The target is a bacterial spore germination immunoglobulin-like domain-containing protein from Roseibium, possibly just one domain of it. The binder is an antibody Fv.

Target sequence: MTAGFIRRRVAAGSVLAMCAVFPHWAAADPAAPTVPAPAPALVESFSQLDAAWASAPLAFTAADFAQAPARGFGKYQPRGSAVFAPGETMTVYVQPVGYGFTSSDAGLSYDIQASYRLIMPSGQVLAAEDKFASIQGTSRSEDRQAFTSMTFTFEGLPEGAYSLETTFTDAASGKQGIITLPFEIKAAK

Starting Fv: VH: QVQLVQSGAEVKKPGSSVKVSCKSSGGSVDNVIISWVRQAPGQGLDWMGGIRLANGNTAYAQKFQGRVTISADIFSNTAYMELNSLTSEDTAVYFCARAEANRIGLGPDVWGQGTTVTVSS VL: QSALTQPPAVSGTPGQRVTISCSGSDSNTGFLGVNWYQQFPGTAPKLLIYSFSKRPSVVPDRFSGSKSGTSASLAISGLQSEDEAEYYCAAQGVSAPARVFGGGTQLTVL

Co-folded model of the target and the binder:
């Protein structure tokens, strides 16, 4: 149920301070703004999305290797391969969903902290960093288009198979989501 | 091209504190870690701690935990190291060093000139 | 953190090849790379070698690095009088940004 949009409508039967002997419908007063209301079906769908988003775990609608850092939400080219040359920069693009918002005078903010682990097939952790990146934003509305590009260059990593594990922790809700991306280092021919 | 310039030498009394600055010029501030490393006279290099400039995340060597505070002002591209409760054993040259943190395995490749801190009564 | 062990001193004559060793544990240090730094008296360290064997372009090719088991080595060929300095190995700890430095090796050129 999303009564907020309906409650924001300027009432057509204005109760604005009218002290004239004329009927309130007289055209002498300045007209209130006219703003089309959203269709009731659309409002209901937003309400269902709001509830689903709040109850959902932190998850990702995109989590993939990219050719280069994205220039905006969804504005990236997939790499299509998880095979990298030694010392090649790896770019990961992610789109989280289900994160929470914190209200302030500046608006509605989200804050998602990222940590990583570089892992061998044996489970041995070769490198890690806690809170090495963050996905943050502030808007007058709940901004559901959070994204980031993360770059890694593993200097001296030998040829072989590896996994890049990134853990995302949503500050507002405490929700956590984990992405595991297998990849291979192989010398270029 | 990238330079780190540190604040000048300091003479301090035991029990006081010192705050050393490290201003970065040139290069990007994205994916940058500033480390603090000290070297007592005739001794080796001793990592104290570091800060990731973009988010202010810090880490400290256990030896200095509780006595050192590392901070940054991203608007002036300056990192700070404050060491409290000074003793004569804290007499050393204090270096800041810059690393591109997304290049894991490279380590620090740009160093400041060093700041001599002398603790004497 | 695990210590990195270096000999405290090495010496050589001009034109010789000298090596400086750095010993540590694969599981705690050095898997992604051991770096080597050169330090002259009264100056800041300078990066010579990273990731065991990679050399920045500004560093002369007579400096080289290698790995064998849990040990790393810095080799200086064609030794020159200006190579007289302190040399440190360093490794990234598993959790960045921590660093582990060796105790340093004083190179004397006779």
């Amino acid at each position: 149920m999303t009564a907020g949009f309906i409650r924001r409508r300027v009432a057509a039967g204005s109760v604005l301070a009218m002290c004239a002997v004329f009927p309130h419908w007289a055209a002498a007063d300045p007209a209130a703004p006219t703003v089309p209301a959203p269709a009731p079906a659309l409002v209901e769908s937003f309400s269902q999305l709001d509830a689903a988003w709040a109850s959902a775990p932190l998850a990702f609608t995109a989590a993939d290797f990219a050719q280069a850092p994205a220039r905006g939400f969804g504005k990236y080219q997939p790499r299509g391969s998880a095979v990298f040359a030694p010392g090649e920069t790896m770019t990961v693009y992610v789109q989280p969903v289900g994160y929470g918002f914190t209200s302030s005078d500046a608006g509605l903010s989200y804050d998602i902290q990222a940590s990583y682990r570089l892992i061998m097939p044996s489970g041995q952790v070769l490198a890690a960093e806690d809170k090495f990146a963050s996905i943050q934003g502030t808007s007058r509305s709940e901004d559901r288009q959070a994204f980031t590009s993360m770059t890694f260059t593993f200097e001296g990593l030998p040829e072989g198979a590896y996994s890049l594990e990134t853990t995302f922790t949503d500050a507002a809700s405490g929700k956590q989501g984990i992405i595991t991306l297998p990849f291979e280092i192989k010398a270029a021919k | 091209q990238v330079q780190l310039v540190q604040s000048g030498a300091e003479v301090k009394k035991p029990g006081s504190s010192v705050k050393v600055s490290c201003k970065s010029s040139g290069g990007s501030v994205d994916n940058v870690i500033i480390s603090w490393v000290r070297q007592a006279p005739g001794q080796g290099l001793d990592w104290m701690g570091g800060i990731r400039l973009a988010n202010g995340n810090t880490a400290y060597a256990q030896k200095f935990q509780g006595r050192v505070t590392i901070s940054a002002d991203i608007f002036s591209n300056t990192a700070y190291m404050e060491l409290n409760s000074l003793t004569s054993e804290d007499t050393a040259v204090y270096f800041c060093a810059r690393a591109e943190a997304n290049r894991i395995g490279l380590g620090p490749d740009v160093w400041g000139q060093g700041t001599t801190v002398t603790v004497s009564s | 953190q695990s210590a990195l062990t270096q000999p405290p001193a090495v010496s050589g004559t001009p034109g010789q090849r000298v090596t400086i060793s750095c010993s540590g544990s694969d599981s705690n240090t050095g898997f992604l790379g051991v770096n080597w730094y050169q330090q002259f008296p009264g100056t800041a360290p300078k990066l010579l070698i990273y990731s065991f064997s990679k050399r920045p372009s500004v560093v002369p090719d007579r400096f080289s690095g290698s790995k064998s088991g849990t040990s790393a080595s810095l080799a200086i060929s064609g030794l020159q009088s200006e190579d007289e300095a302190e040399y440190y190995c360093a490794a990234q700890g598993v959790s960045a940004p921590a660093r582990v430095f060796g105790g340093g090796t004083q190179l004397t050129v006779l």

Binder residues carry H: or L: for the heavy or light chain, numbered sequentially along each; target residues have no prefix. Every structure here is computed, and every binding outcome is inferred from those models without measurement.

The site is a patch of strands and loops, mainly Gln124 to Phe132 and Thr151 to Pro158, with Leu118 nearby. In the starting design, CDR-H3 makes backbone hydrogen bonds to Thr153 and Glu155, and CDR-L3 to Ala128. CDR-L1 covers Leu118, Leu126, Leu157 and Pro158. H:Arg52 forms a salt bridge with Glu129, while H:Arg103 and L:Lys54 pair with Glu155. Each variant is compared with its parent, the best design so far.

## Variant 1: H:I104F

H:I104F, in CDR-H3, is predicted to bind far worse. The parent's isoleucine rests against Phe154 while its backbone hydrogen-bonds to Thr153 and Glu155. With phenylalanine, the complex cannot be modelled reliably. A rigid ring may fit poorly where the two backbones must lie close together.

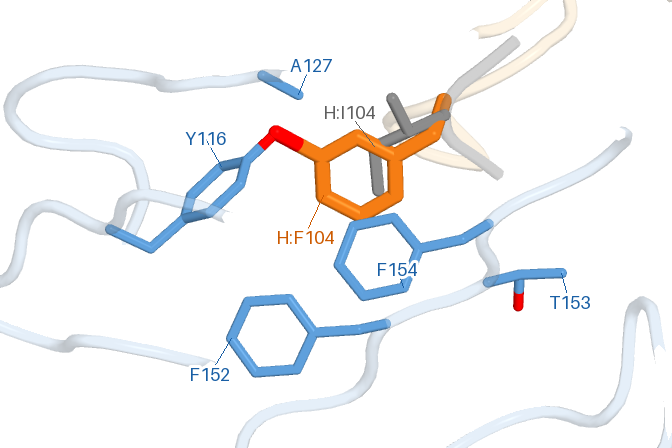
H:I104F near Phe152, Thr153 and Phe154, with the old side chain gray, the new one orange and target residues blue. Throughout, dashed lines are the polar contacts of just the one model drawn; some don't hold up in repeat predictions, and the text doesn't count them.

## Variant 2: H:I33V

Shortening a CDR-H1 side chain with H:I33V leaves predicted affinity about the same. Isoleucine only grazes Glu129, and valine makes no consistent contact, so the missing carbon probably contributes little. The parent stays.

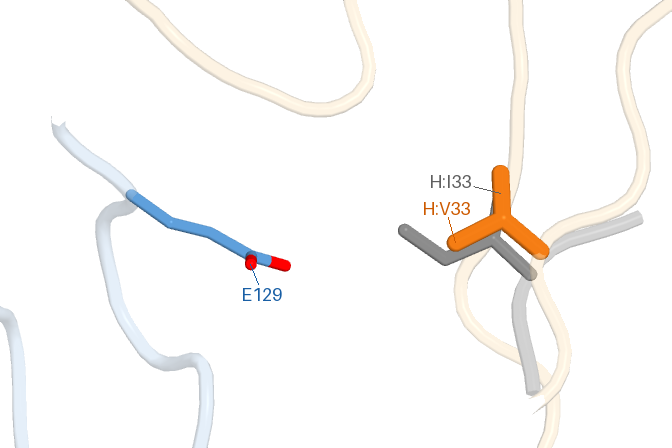
H:I33V beside Glu129.

## Variant 3: L:S51D

The CDR-L2 mutation L:S51D ranks far lower. Serine sits against Glu155, and with aspartate the binding mode becomes uncertain. Repulsion between neighbouring carboxylates is the likely cause.

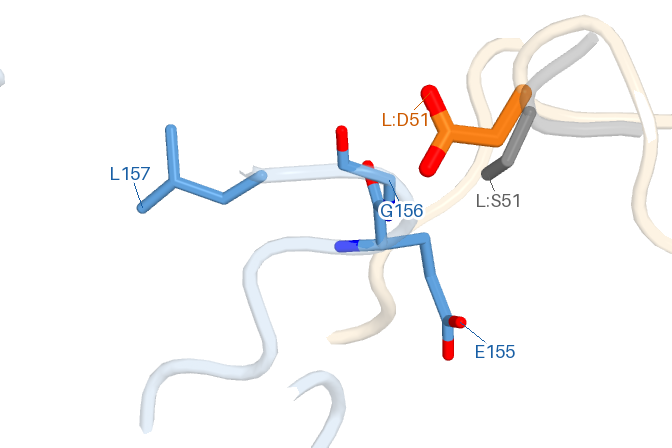
L:S51D overlaid on the parent's pose, with Glu155, Gly156 and Leu157.

## Variant 4: H:I104V

With H:I104V, predicted affinity falls sharply. No dependable model retains isoleucine's contact with Phe154 or its backbone bonds. Since both a smaller and a larger hydrophobic residue fare badly, this CDR-H3 position seems to need a particular shape as well as nonpolar character.

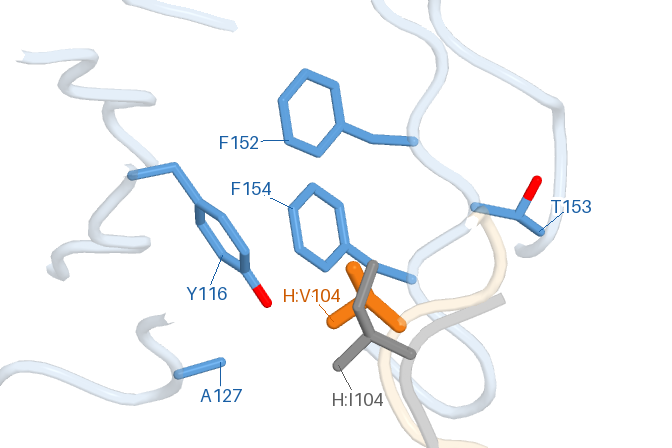
H:I104V superimposed on the parent's pose, near Phe152, Thr153 and Phe154.

## Variant 5: L:Y50K

L:Y50K, in the framework just before CDR-L2, underperforms severely in silico. Tyrosine only brushes Glu155, and although lysine could in principle pair with that acid, the variant finds no reliable placement. So light a contact does not explain the loss.

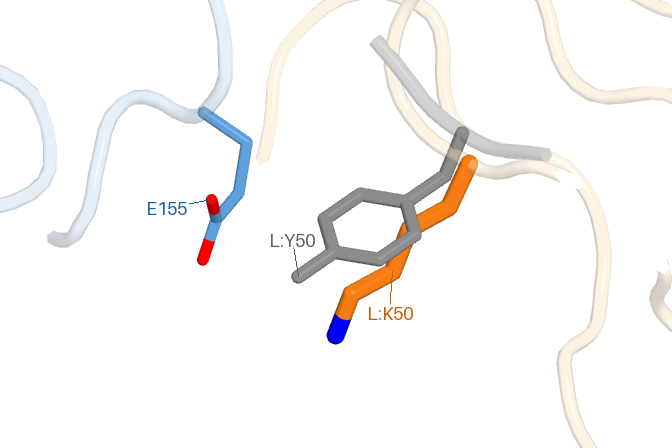
L:Y50K laid onto the parent's pose beside Glu155.

## Variant 6: L:Y50L

Putting leucine at the same position, L:Y50L, is predicted to diminish binding greatly. Again the tyrosine's marginal contact with Glu155 gives way to an uncertain complex. Neither a charged nor an aliphatic residue can stand in, so the ring may support neighbouring loops, though the target contacts cannot show this.

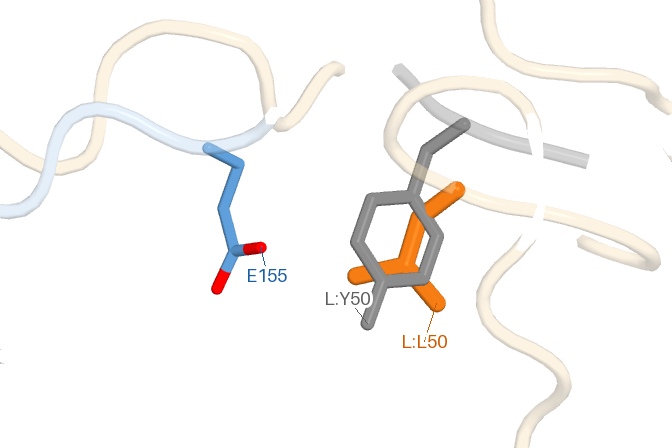
L:Y50L next to Glu155.

## Variant 7: L:L32Y

In CDR-L1, L:L32Y ranks much lower. Leucine nestles against Leu118 and Leu157, whereas tyrosine yields no trustworthy arrangement. Its larger ring and polar hydroxyl probably suit this aliphatic patch poorly.

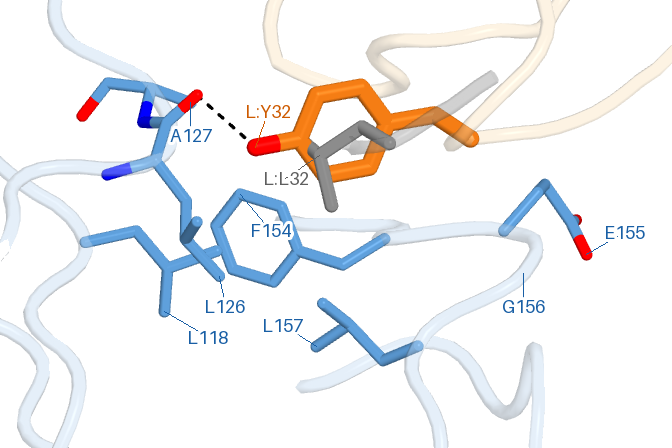
L:L32Y among Leu118, Leu126, Phe154 and Leu157.

## Variant 8: H:R103K

H:R103K keeps the charge in CDR-H3 and is predicted to bind much worse. Arginine lies along Thr153 and Glu155 and forms a salt bridge with the latter; with lysine, the docking is unresolved. Charge alone appears insufficient, perhaps because arginine's flat guanidinium offers more reach and more hydrogen bonds.

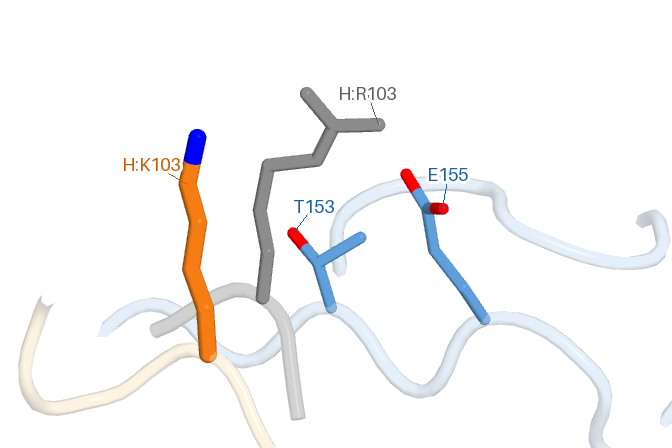
H:R103K with Thr153 and Glu155.

## Variant 9: H:N31Q

The CDR-H1 mutation H:N31Q ranks about level with the parent. Neither amide engages the target consistently. Elsewhere, H:Ile104 picks up Phe152, and L:Asn28 touches and hydrogen-bonds to Gln124, but these additions bring no clear advantage, and the mutation is not kept.

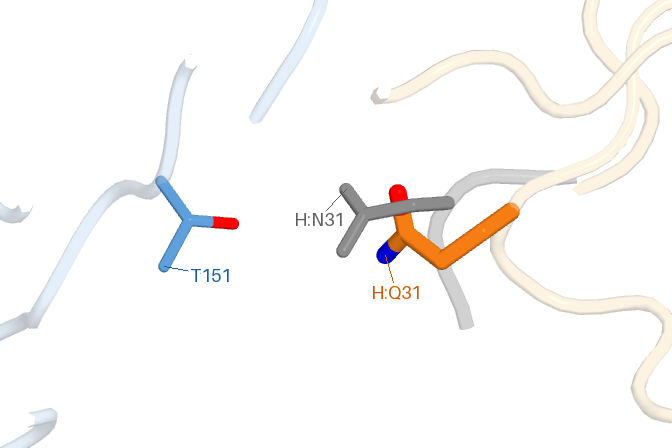
H:N31Q with Thr151.

## Variant 10: H:G105Y

Predicted affinity falls steeply with H:G105Y. This CDR-H3 glycine just skims Glu155, and tyrosine leaves the Fv without a well-defined position on the target. There may be no room for a ring, or the loop may need a backbone conformation that glycine adopts more easily.

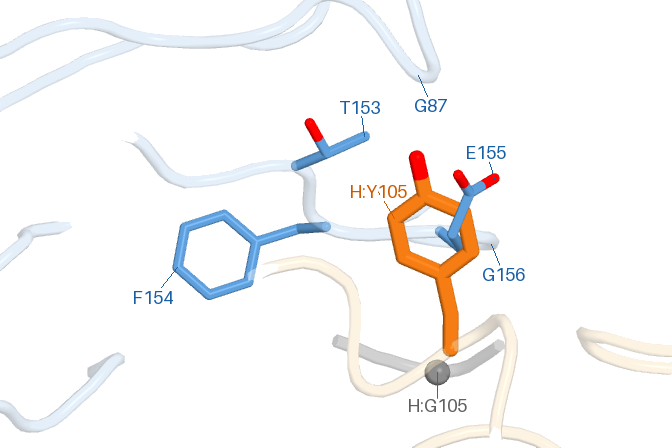
H:G105Y placed on the parent's pose, near Thr153, Phe154, Glu155 and Gly156.

## Variant 11: L:L32K

L:L32K underperforms in silico, plainly though less severely than tyrosine at this position. Leucine's contacts with Leu118 and Leu157 again give way to an unreliable model. Burying a charge among leucines is costly, and both substitutions suggest that the patch prefers a compact, nonpolar partner.

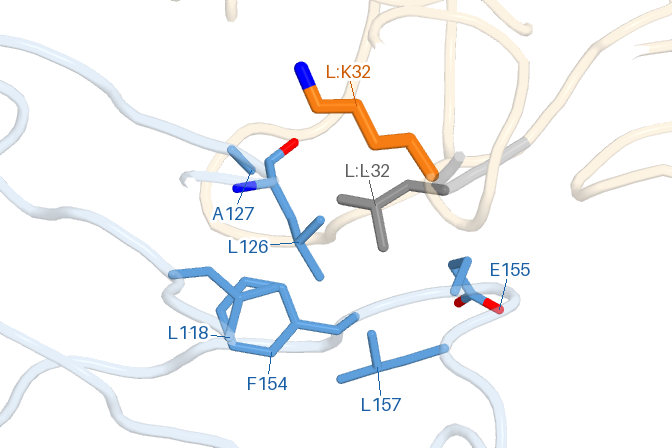
L:L32K overlaid on the parent's pose, with Leu118, Leu126 and Leu157.

## Variant 12: H:N55W

H:N55W, in CDR-H2, is predicted to bind worse. Asparagine hydrogen-bonds to the backbone of Lys131; tryptophan gives that up and leans on Ala133 and Ser134. Nearby, H:Asn57 moves its hydrogen bond from the backbone of Asp130 to that of Lys131, and also rests against that residue. The added surface apparently does not repay the lost polar contact.

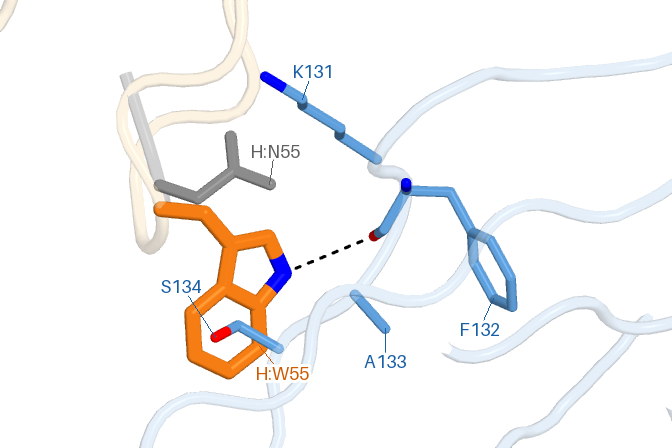
H:N55W alongside Lys131, Phe132, Ala133 and Ser134.

## Variant 13: H:L106R

The CDR-H3 mutation H:L106R is predicted to boost binding. Leucine hardly reaches Glu155, while arginine lies against it. A long, positive side chain plausibly suits this acid, although no salt bridge between them is seen. L:Asn28 also gains a hydrogen bond to Gln124, but that appeared with H:N31Q without clear benefit. This variant becomes the parent.

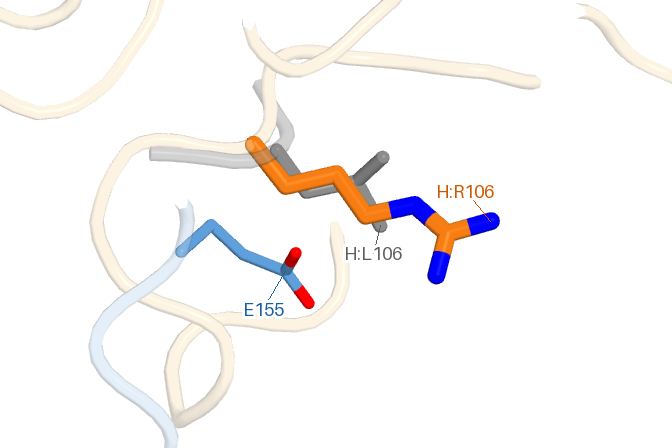
H:L106R beside Glu155.

## Variant 14: L:P97F

Added to the parent carrying H:L106R, L:P97F ranks far higher. The CDR-L3 proline has no lasting contact with the target, whereas phenylalanine settles against Glu129. L:Phe31 gains contact with Leu157, and L:Val94 with Leu126. H:Asn57 switches its backbone partner from Asp130 to Lys131, and H:Arg103 loses contact with Thr153. The ring probably fills unused space, and removing proline may let the loop seat more closely. The mutation is kept.

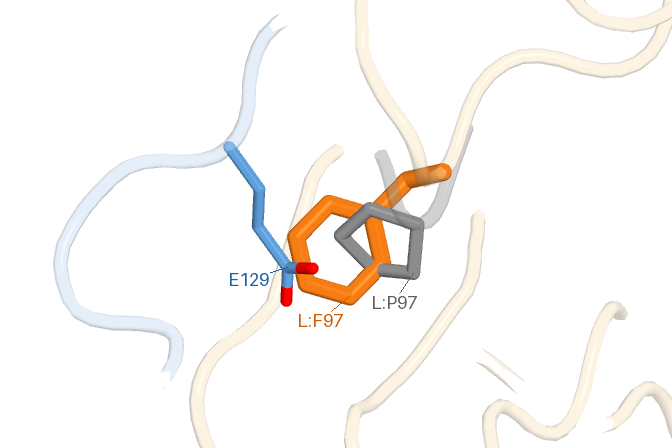
L:P97F next to Glu129.

## The resulting design

The best design combines H:L106R and L:P97F. It ranks far higher than the start, and its interface is predicted with confidence.

Final Fv: VH: QVQLVQSGAEVKKPGSSVKVSCKSSGGSVDNVIISWVRQAPGQGLDWMGGIRLANGNTAYAQKFQGRVTISADIFSNTAYMELNSLTSEDTAVYFCARAEANRIGRGPDVWGQGTTVTVSS VL: QSALTQPPAVSGTPGQRVTISCSGSDSNTGFLGVNWYQQFPGTAPKLLIYSFSKRPSVVPDRFSGSKSGTSASLAISGLQSEDEAEYYCAAQGVSAFARVFGGGTQLTVL

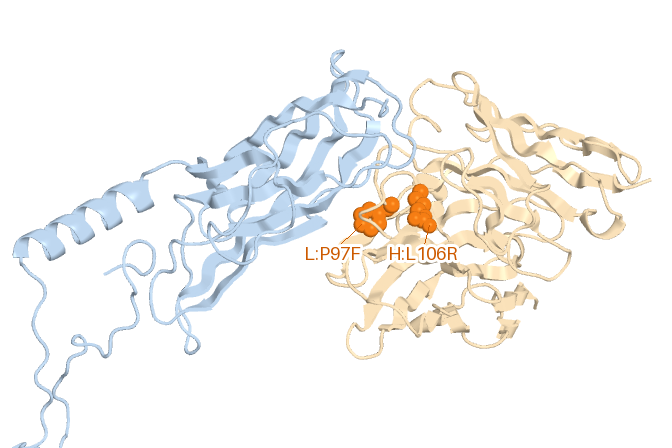
The final complex, with the target pale blue, the binder pale orange and the side chains that differ from the start as orange spheres.

## What the target wants

The predictions favor a binder that pairs with exposed target backbone: CDR-H3 with Thr153, L:Val94 and L:Ala96 with Ala128, and the small amides of H:Asn55 and H:Asn57 with Lys131. The hydrophobic surface appears to need closely fitted side chains, with H:Ile104 against Phe152 and Phe154, L:Leu32 against Leu157, and L:Phe31 across Leu126, Leu157 and Pro158.

Around Glu155, the models favor arginine at H:103 and H:106 and a small, neutral hydrogen-bonding residue such as L:Ser51. Glu129 is best served by the H:Arg52 salt bridge together with phenylalanine at L:97.

The predictions argue against an acid next to Glu155, lysine in place of H:Arg103, resizing H:Ile104, tyrosine or lysine at L:32, and tryptophan at H:55. L:Tyr50 and H:Gly105 are best left alone despite their slight contacts, while conservative changes at H:31 and H:33 make little computed difference.